# Mutating an antibody against a DUF951 protein

The target is a DUF951 domain-containing protein from Chloroflexota.

Target sequence: MSDIRVSRSKGPVALYLDDIVVLRKPHPCGGDTWRIVRLGADIGLRCVTCSRRVLVARASVERDIKRFVERGPLAPAD

Starting antibody Fv, numbered sequentially along each chain: VH: EVQLVESGGGLVQPGGSLRLSCAASGFTIRTYHIHWVRQAPGKGLEWVGWIIPLIDKTNYADSVKGRFTISADTSKNTAYLQMNSLRAEDTAVYYCAREPSADELKDPGSAALAYWGQGTLVTVSS VL: DIQMTQSPSSLSASVGDRVTITCRASQDIYNFLAWYQQKPGKAPKLLIYSASYLQSGVPSRFSGSGSGTDFTLTISSLQPEDFATYYCQQEYSSSRTFGQGTKVEIK

Here is the predicted structure of the unmutated complex.
Amino acid sequence: MSDIRVSRSKGPVALYLDDIVVLRKPHPCGGDTWRIVRLGADIGLRCVTCSRRVLVARASVERDIKRFVERGPLAPAD
Amino acid sequence: EVQLVESGGGLVQPGGSLRLSCAASGFTIRTYHIHWVRQAPGKGLEWVGWIIPLIDKTNYADSVKGRFTISADTSKNTAYLQMNSLRAEDTAVYYCAREPSADELKDPGSAALAYWGQGTLVTVSS
Amino acid sequence: DIQMTQSPSSLSASVGDRVTITCRASQDIYNFLAWYQQKPGKAPKLLIYSASYLQSGVPSRFSGSGSGTDFTLTISSLQPEDFATYYCQQEYSSSRTFGQGTKVEIK
Repeated sequence: MSDIRVSRSKGPVALYLDDIVVLRKPHPCGGDTWRIVRLGADIGLRCVTCSRRVLVARASVERDIKRFVERGPLAPAD
Repeated sequence: EVQLVESGGGLVQPGGSLRLSCAASGFTIRTYHIHWVRQAPGKGLEWVGWIIPLIDKTNYADSVKGRFTISADTSKNTAYLQMNSLRAEDTAVYYCAREPSADELKDPGSAALAYWGQGTLVTVSS
Repeated sequence: DIQMTQSPSSLSASVGDRVTITCRASQDIYNFLAWYQQKPGKAPKLLIYSASYLQSGVPSRFSGSGSGTDFTLTISSLQPEDFATYYCQQEYSSSRTFGQGTKVEIK
């Protein structure tokens, strides 16, 4: 059972290319599910629904992640 | 290695139906957009549609909306193209294709079609 | 839908020639454009993604340029194995329209 409650980010969360995340704020197309396609100080996100790409400050992404749907191939095993 | 293999093509009369399969190996299809692209004899490439199995979303070209349905069975690692109300102009080689992983690219986020099957021929003839 | 228009529809050139093929989008697609090569009886092969990035295993004589609405594929020195049809495709929107193709014939 997960007892992890994310009330606020305290520091960098490990993000990996091809992670698939649900963000709290949806894209204007109505989709809320995103693939991480770029890492760095800005995170590249690609909307799974409409394919639109955006760059978002890492801190904003870390605060906005509701959950991880799938971890990319380089992410540590569960 | 990533492979895609189409099957199910053949001869069908106008108004008929046919289901194509795209069997994937070397990756799991759940989190990838799987595309269908067709090519009529002597003609160019025409995008047909895609599915992203993770969220069960599809998109279609206007030329096939309402007649074609794309689906996936993740337990069989296979995507499908159900074609109904077939017309002579649907005669084509049908390919399935997959977008790259972000870690395969020097410019991340490309939605290009990096992997293609060999194609399966559908002939709609009266 | 975003319309993709290639020019020319076909061309003939000699081995060693510099060949250019253009692709125009009906709206701004930034750099989200791919180029494919297709030989008769074969599936298409990705050459260029994101307008200018060379796919792994593609010879360096191929290059892509452009952004916005106007894009170019260049073959710097045409080889006999480059006889093929070339397609552009926009990778910007959720629909993935192709150009009509350019057939390159080797003399």

All structures and effects on binding described here are computed, not measured.

## Heavy Ile52Pro

Problem: Heavy Ile52, in CDR-H2, rests against target Val48. What does proline do here?

Solution: Predicted binding is unchanged, so the starting design remains the reference, the best so far. Proline only grazes Val48, but heavy Trp50 now meets target Cys50 and Ser51, which may compensate.

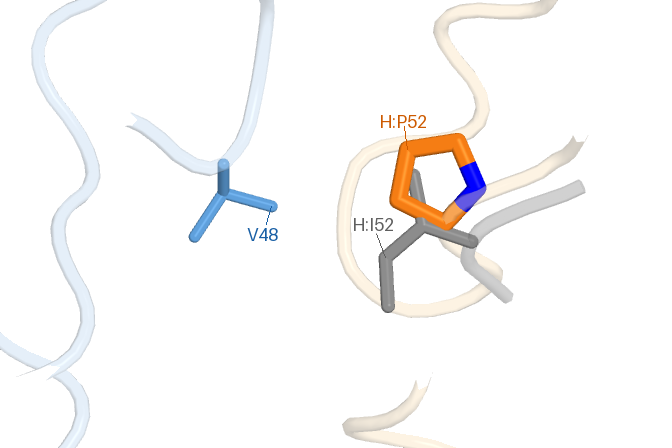
Heavy Ile52Pro beside target Val48, with the old side chain gray, the new one orange and target residues blue. Here and below, any dashes link polar atoms that lie close in one sampled model; only those that persist from model to model count as bonds in the text.

## Heavy Glu99Thr, heavy Ala111Pro and light Arg96Asn

Problem: Heavy Glu99 forms a salt bridge with target Arg46, and heavy Ala111 brushes Arg46 and target Arg53. Light Arg96 lies near Arg46 and hydrogen-bonds to target Ser51. What if all three change?

Solution: Computed binding goes down, and the mutant is dropped. It cannot be placed reliably on the target. Losing the salt bridge is a plausible cause, though no mutation is tested alone.

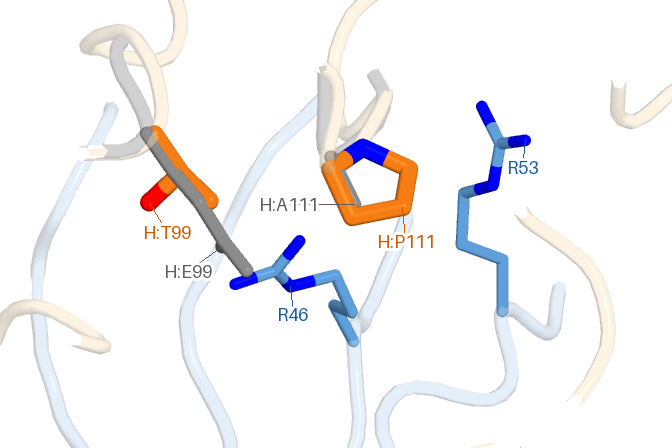
Heavy Ala111Pro and Glu99Thr with target Arg46 and Arg53.

## Heavy Arg30Gly, light Ser50Arg and light Ser94Gly

Problem: Heavy Arg30 pairs with target Glu70, light Ser50 skims target Arg53, and light Ser94 leans on target Cys50. How does this trio fare?

Solution: Predicted binding holds level, and the reference stays. Neither Gly30 nor Arg50 keeps a lasting contact, and Gly94 only brushes target Thr49, Cys50 and Ser51. New contacts may offset this: heavy Trp50, Leu54 and Asp103 reach target Thr49, Glu70 and Leu74, respectively.

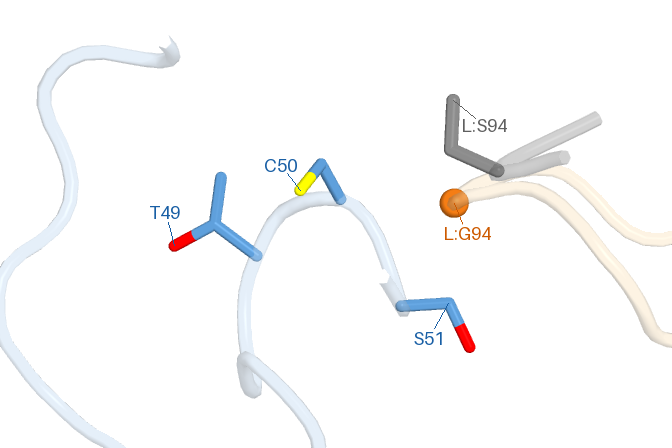
Light Ser94Gly with target Thr49, Cys50 and Ser51.

## Heavy Asp103Ser

Problem: Heavy Asp103, in CDR-H3, sits close to another negative charge, target Asp18. What happens with serine?

Solution: Predicted binding is improved, and this mutant becomes the reference. Ser103 hydrogen-bonds to Asp18 through both backbone and side chain. Trading repulsion for a hydrogen-bond donor probably explains the gain, which comes even though heavy Ile52 loses target Val48.

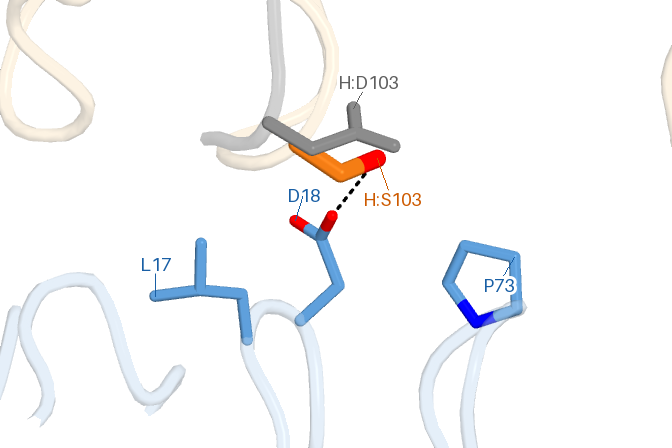
Heavy Asp103Ser with target Leu17, Asp18 and Pro73.

## Light Ser94Asp

Problem: In the reference, light Ser94 of CDR-L3 hydrogen-bonds to the backbone of target Thr49 and touches target Cys50. How does aspartate compare?

Solution: This mutant is expected to be a weaker binder and is set aside. Asp94 keeps the Cys50 contact but not the hydrogen bond. Despite gains elsewhere, light Glu91 and Tyr92 lose their backbone bonds to target Arg53, and heavy His33 loses its packing against target Val48. Since glycine was tolerated in an earlier combination, the added charge or bulk may be the trouble.

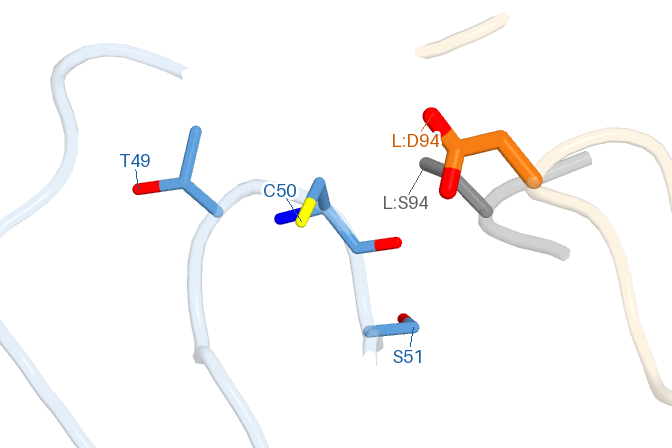
Light Ser94Asp with target Thr49, Cys50 and Ser51.

## Heavy Thr31Ser, His33Arg and Leu54Tyr

Problem: Heavy Thr31 touches target Ile20 and Glu70 and makes a backbone hydrogen bond to target Arg35. Heavy His33 nestles against target Val48 and bonds to its backbone, while heavy Leu54 covers target Ile20 and Val69. What follows from replacing them together?

Solution: Computed binding falls sharply, and the reference stands. No dependable bound arrangement emerges. The larger arginine and tyrosine may crowd the site, but their effects cannot be separated from that of Ser31.

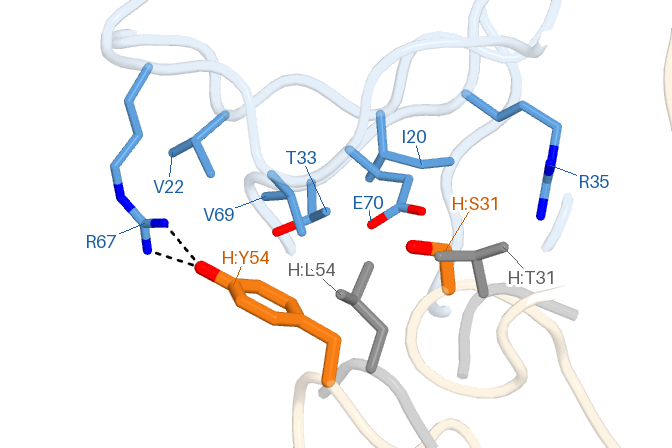
Heavy Leu54Tyr and Thr31Ser with target residues including Ile20, Arg35, Val69 and Glu70.

## Heavy Tyr32Leu

Problem: Heavy Tyr32, in CDR-H1, makes only glancing contact with target Arg35. Does leucine make a difference?

Solution: Computed binding goes up, and Leu32 is carried forward. It touches Arg35 just as lightly, while heavy Trp50 picks up target Thr49. The contacts offer no clear explanation.

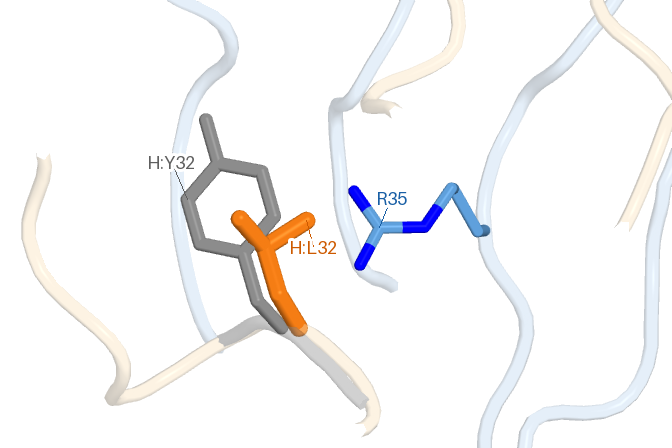
Heavy Tyr32Leu beside target Arg35.

## Heavy Arg30Asp and Glu99Leu

Problem: Heavy Arg30 and Glu99 form salt bridges with target Glu70 and Arg46, respectively. What do aspartate and leucine do in their place?

Solution: Predicted binding is greatly reduced, so neither is kept. Asp30 faces Glu70 with a like charge, and Leu99 hardly reaches Arg46. Heavy Ser103 also loses its side-chain bond to target Asp18. Heavy Asp107 gains a salt bridge with target Arg53, apparently too little to make up for broken charge pairs and added repulsion.

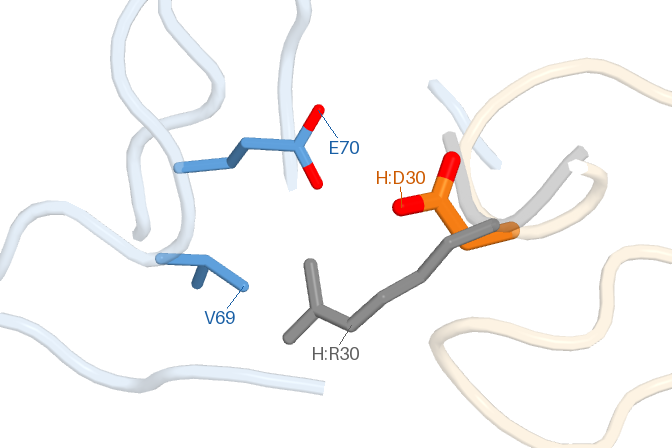
Heavy Arg30Asp with target Val69 and Glu70.

## Heavy Ala102Ser and Ala111Arg

Problem: Heavy Ala102 tucks against target Leu17 and Val37, with a backbone hydrogen bond to target Asp18. Heavy Ala111 skims target Arg46 and Arg53. How are serine and arginine received?

Solution: The mutant is expected to be a much weaker binder and is discarded. Ser102 keeps alanine's contacts and adds a bond to Asp18. Arg111, however, presses against Arg46 and lies near Arg53, and light Glu91 and Tyr92 lose their backbone bonds to Arg53. Crowded positive charge is the likelier cause, though it is not isolated.

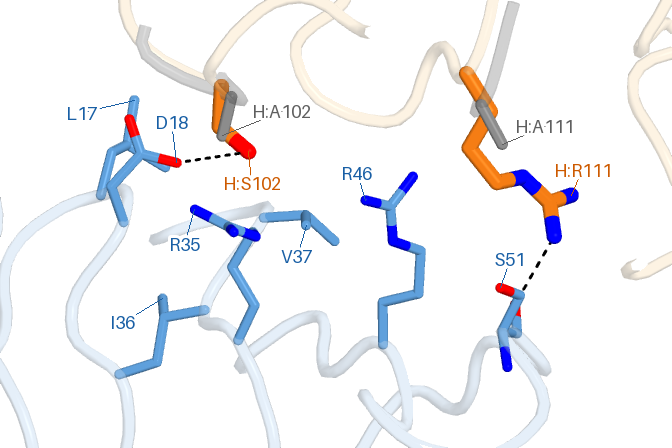
Heavy Ala102Ser and Ala111Arg with target residues including Leu17, Asp18, Val37 and Arg46.

## Heavy Leu32Lys and Leu54Arg

Problem: Heavy Leu32 grazes target Arg35, and heavy Leu54 lies against target Ile20 and Val69. What is the effect of two positive side chains?

Solution: Predicted binding is reduced, leaving the reference in place. Lys32 has no persistent partner. Arg54 keeps Val69 and forms a salt bridge with target Asp3, but leaves Ile20. A charged residue may suit this hydrophobic patch poorly, and lysine may be unwelcome near Arg35.

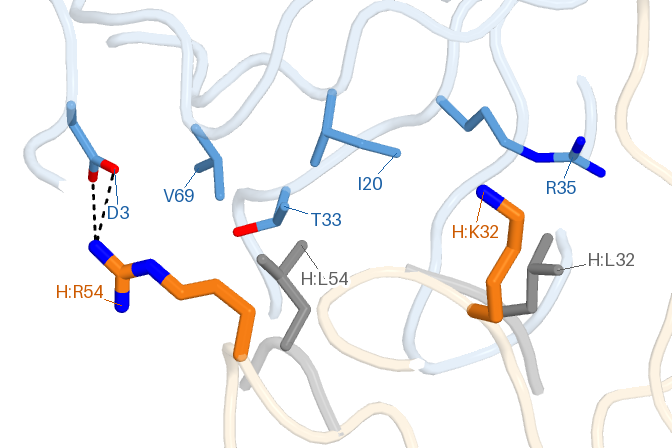
Heavy Leu54Arg and Leu32Lys with target residues including Asp3, Ile20, Arg35 and Val69.

## Heavy Thr31Ser and Leu54Val

Problem: Both heavy residues touch target Ile20. Thr31 also contacts target Arg35 and Glu70, and Leu54 meets target Val69. What happens when both shrink?

Solution: Predicted binding is improved, making this the new reference. Ser31 retains the Arg35 backbone bond and the Glu70 contact, and Val54 stays on Val69. Both let go of Ile20, so the contacts do not account for the gain. Ser31's presence here suggests that His33Arg or Leu54Tyr drove the earlier sharp fall.

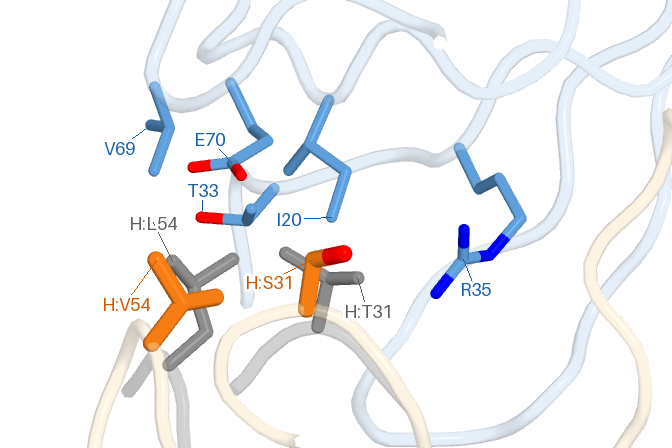
Heavy Thr31Ser and Leu54Val with target residues including Ile20, Arg35, Val69 and Glu70.

## Heavy Pro100Ala, Ser101Ala and Ser110Gly

Problem: In CDR-H3, heavy Ser101 brushes target Asp18, while heavy Pro100 and Ser110 have no regular target partner. Does changing them matter?

Solution: The mutant is expected to be a stronger binder, and all three mutations join the reference. Their own contacts are as sparse as before, but heavy Pro108 now rests on target Leu17. The loop may settle differently, though no single mutation can be credited.

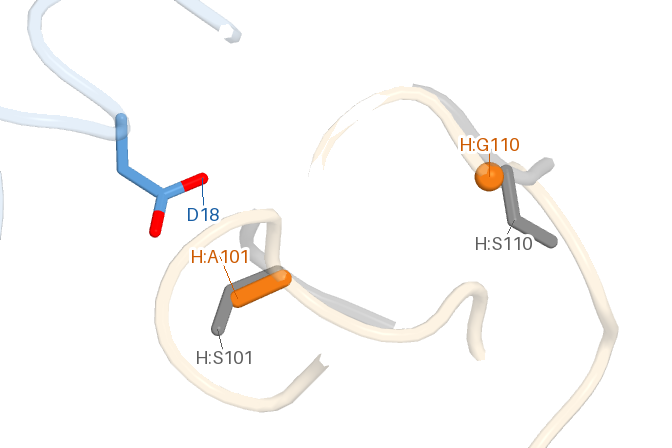
Heavy Ser101Ala and Ser110Gly with target Asp18.

## Heavy Leu32Pro, Val54Leu and Ala102Glu

Problem: Heavy Leu32 skims target Arg35, and heavy Val54 touches target Val69. Heavy Ala102 meets target Val37 and makes a backbone bond to target Asp18. How does this combination do?

Solution: Computed binding goes down, and the reference is retained. Pro32 still skims Arg35, and Leu54 regains target Ile20. Glu102 keeps the backbone bond but crowds against target Leu17, Asp18 and Val37, while heavy Pro108 loses Leu17. An acid beside Asp18 may be costly, although the other mutations could contribute.

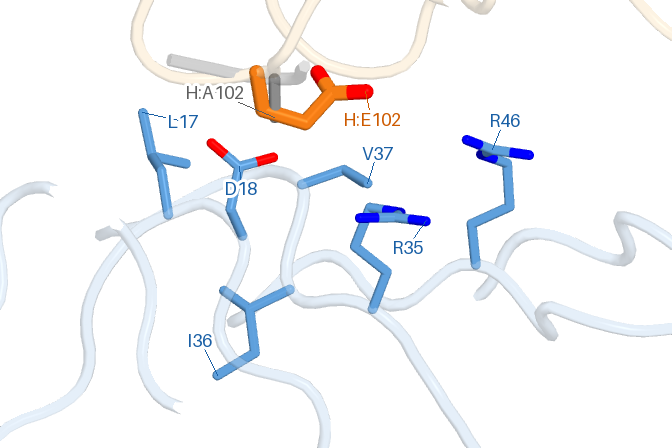
Heavy Ala102Glu with target residues including Leu17, Asp18 and Val37.

## Heavy Gly109Glu

Problem: Heavy Gly109, in CDR-H3, lightly touches target Val37 and Arg53. What does glutamate bring?

Solution: Predicted binding is unchanged, and glycine stays. Glu109 lies against Val37 and makes a backbone hydrogen bond to Arg53, but forms no salt bridge. More contact does not necessarily mean a better design.

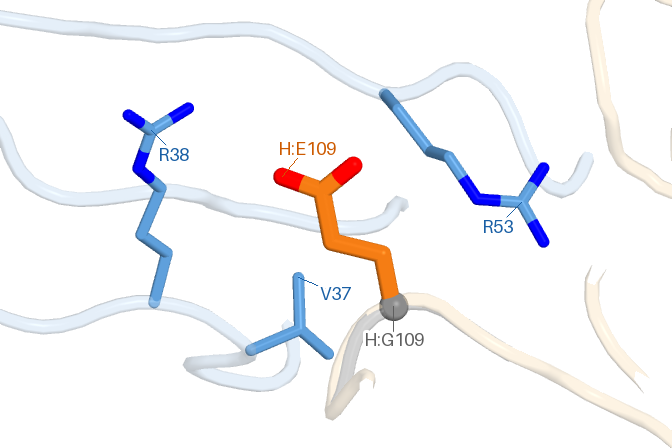
Heavy Gly109Glu with target Val37, Arg38 and Arg53.

## Heavy Pro53Ala

Problem: Heavy Pro53, in CDR-H2, makes no sustained contact with the target. What if it becomes alanine?

Solution: Computed binding stays about level, so the mutation is not adopted. Ala53 also stays clear of the target. Heavy Ser31 and Ile52 regain target Ile20 and Val48, respectively, without evident benefit.

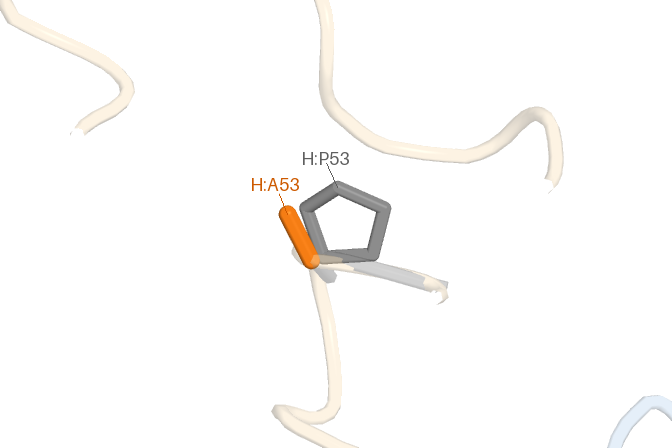
Heavy Pro53Ala, with no target residue close enough to draw.

## Light Asn31Lys

Problem: Light Asn31, in CDR-L1, has no stable target partner. Does lysine alter anything?

Solution: Predicted binding is essentially the same, and the reference stands. Lys31 finds no partner either, probably because it sits too far from the target.

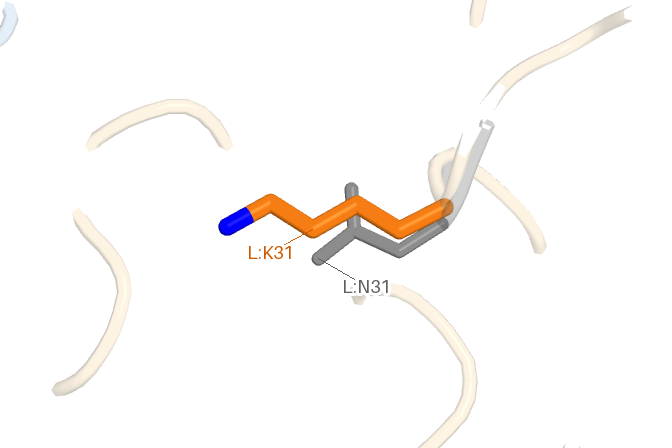
Light Asn31Lys, with no target residue near enough to show.

## The best design

The best design carries heavy Thr31Ser, Tyr32Leu, Leu54Val, Pro100Ala, Ser101Ala, Asp103Ser and Ser110Gly, with the light chain unaltered. It is expected to be a much stronger binder than the start, and its interface is modelled with confidence.

Final sequence: VH: EVQLVESGGGLVQPGGSLRLSCAASGFTIRSLHIHWVRQAPGKGLEWVGWIIPVIDKTNYADSVKGRFTISADTSKNTAYLQMNSLRAEDTAVYYCAREAAASELKDPGGAALAYWGQGTLVTVSS VL: DIQMTQSPSSLSASVGDRVTITCRASQDIYNFLAWYQQKPGKAPKLLIYSASYLQSGVPSRFSGSGSGTDFTLTISSLQPEDFATYYCQQEYSSSRTFGQGTKVEIK

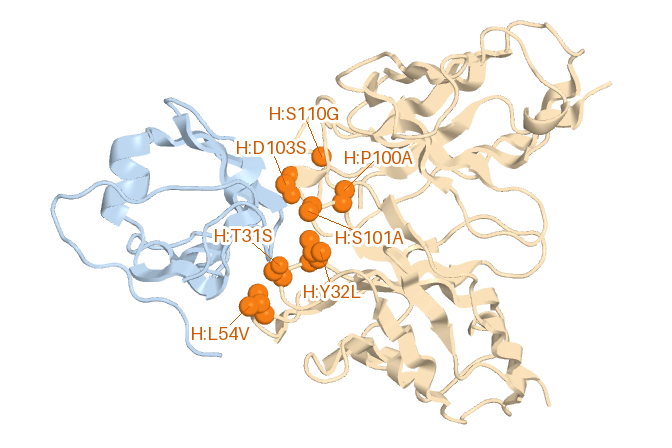
The final complex, with the target pale blue, the binder pale orange and side chains that differ from the start as orange spheres.

## What this target wants

The predictions favor a small, neutral hydrogen-bond donor at heavy 103, facing target Asp18, with alanine next door at heavy 102 against target Val37. They also favor keeping heavy Glu99 paired with target Arg46: both combinations that remove it lose ground. Heavy Arg30 complements target Glu70, although glycine is tolerated in one combination.

The modelled interface holds target Val48 with heavy His33 and Ile55, and target Thr49 with heavy Trp50, heavy Lys57 and the hydroxyl of light Ser94. Light Phe32 and backbone bonds from light Glu91 and Tyr92 secure target Arg53. Compact residues suit heavy 31 and 54, with serine by target Arg35 and hydrophobic valine on target Val69. Leucine at heavy 32 and the small residues at heavy 100, 101 and 110 are favored too, for less obvious reasons.

The predictions disfavor aspartate at light 94 and, on evidence from combined mutations, large polar or charged residues at heavy 33 and 54. Above all, they argue against adding like charges: acids beside target Asp18 or Glu70, or arginine at heavy 111 beside target Arg46 and Arg53.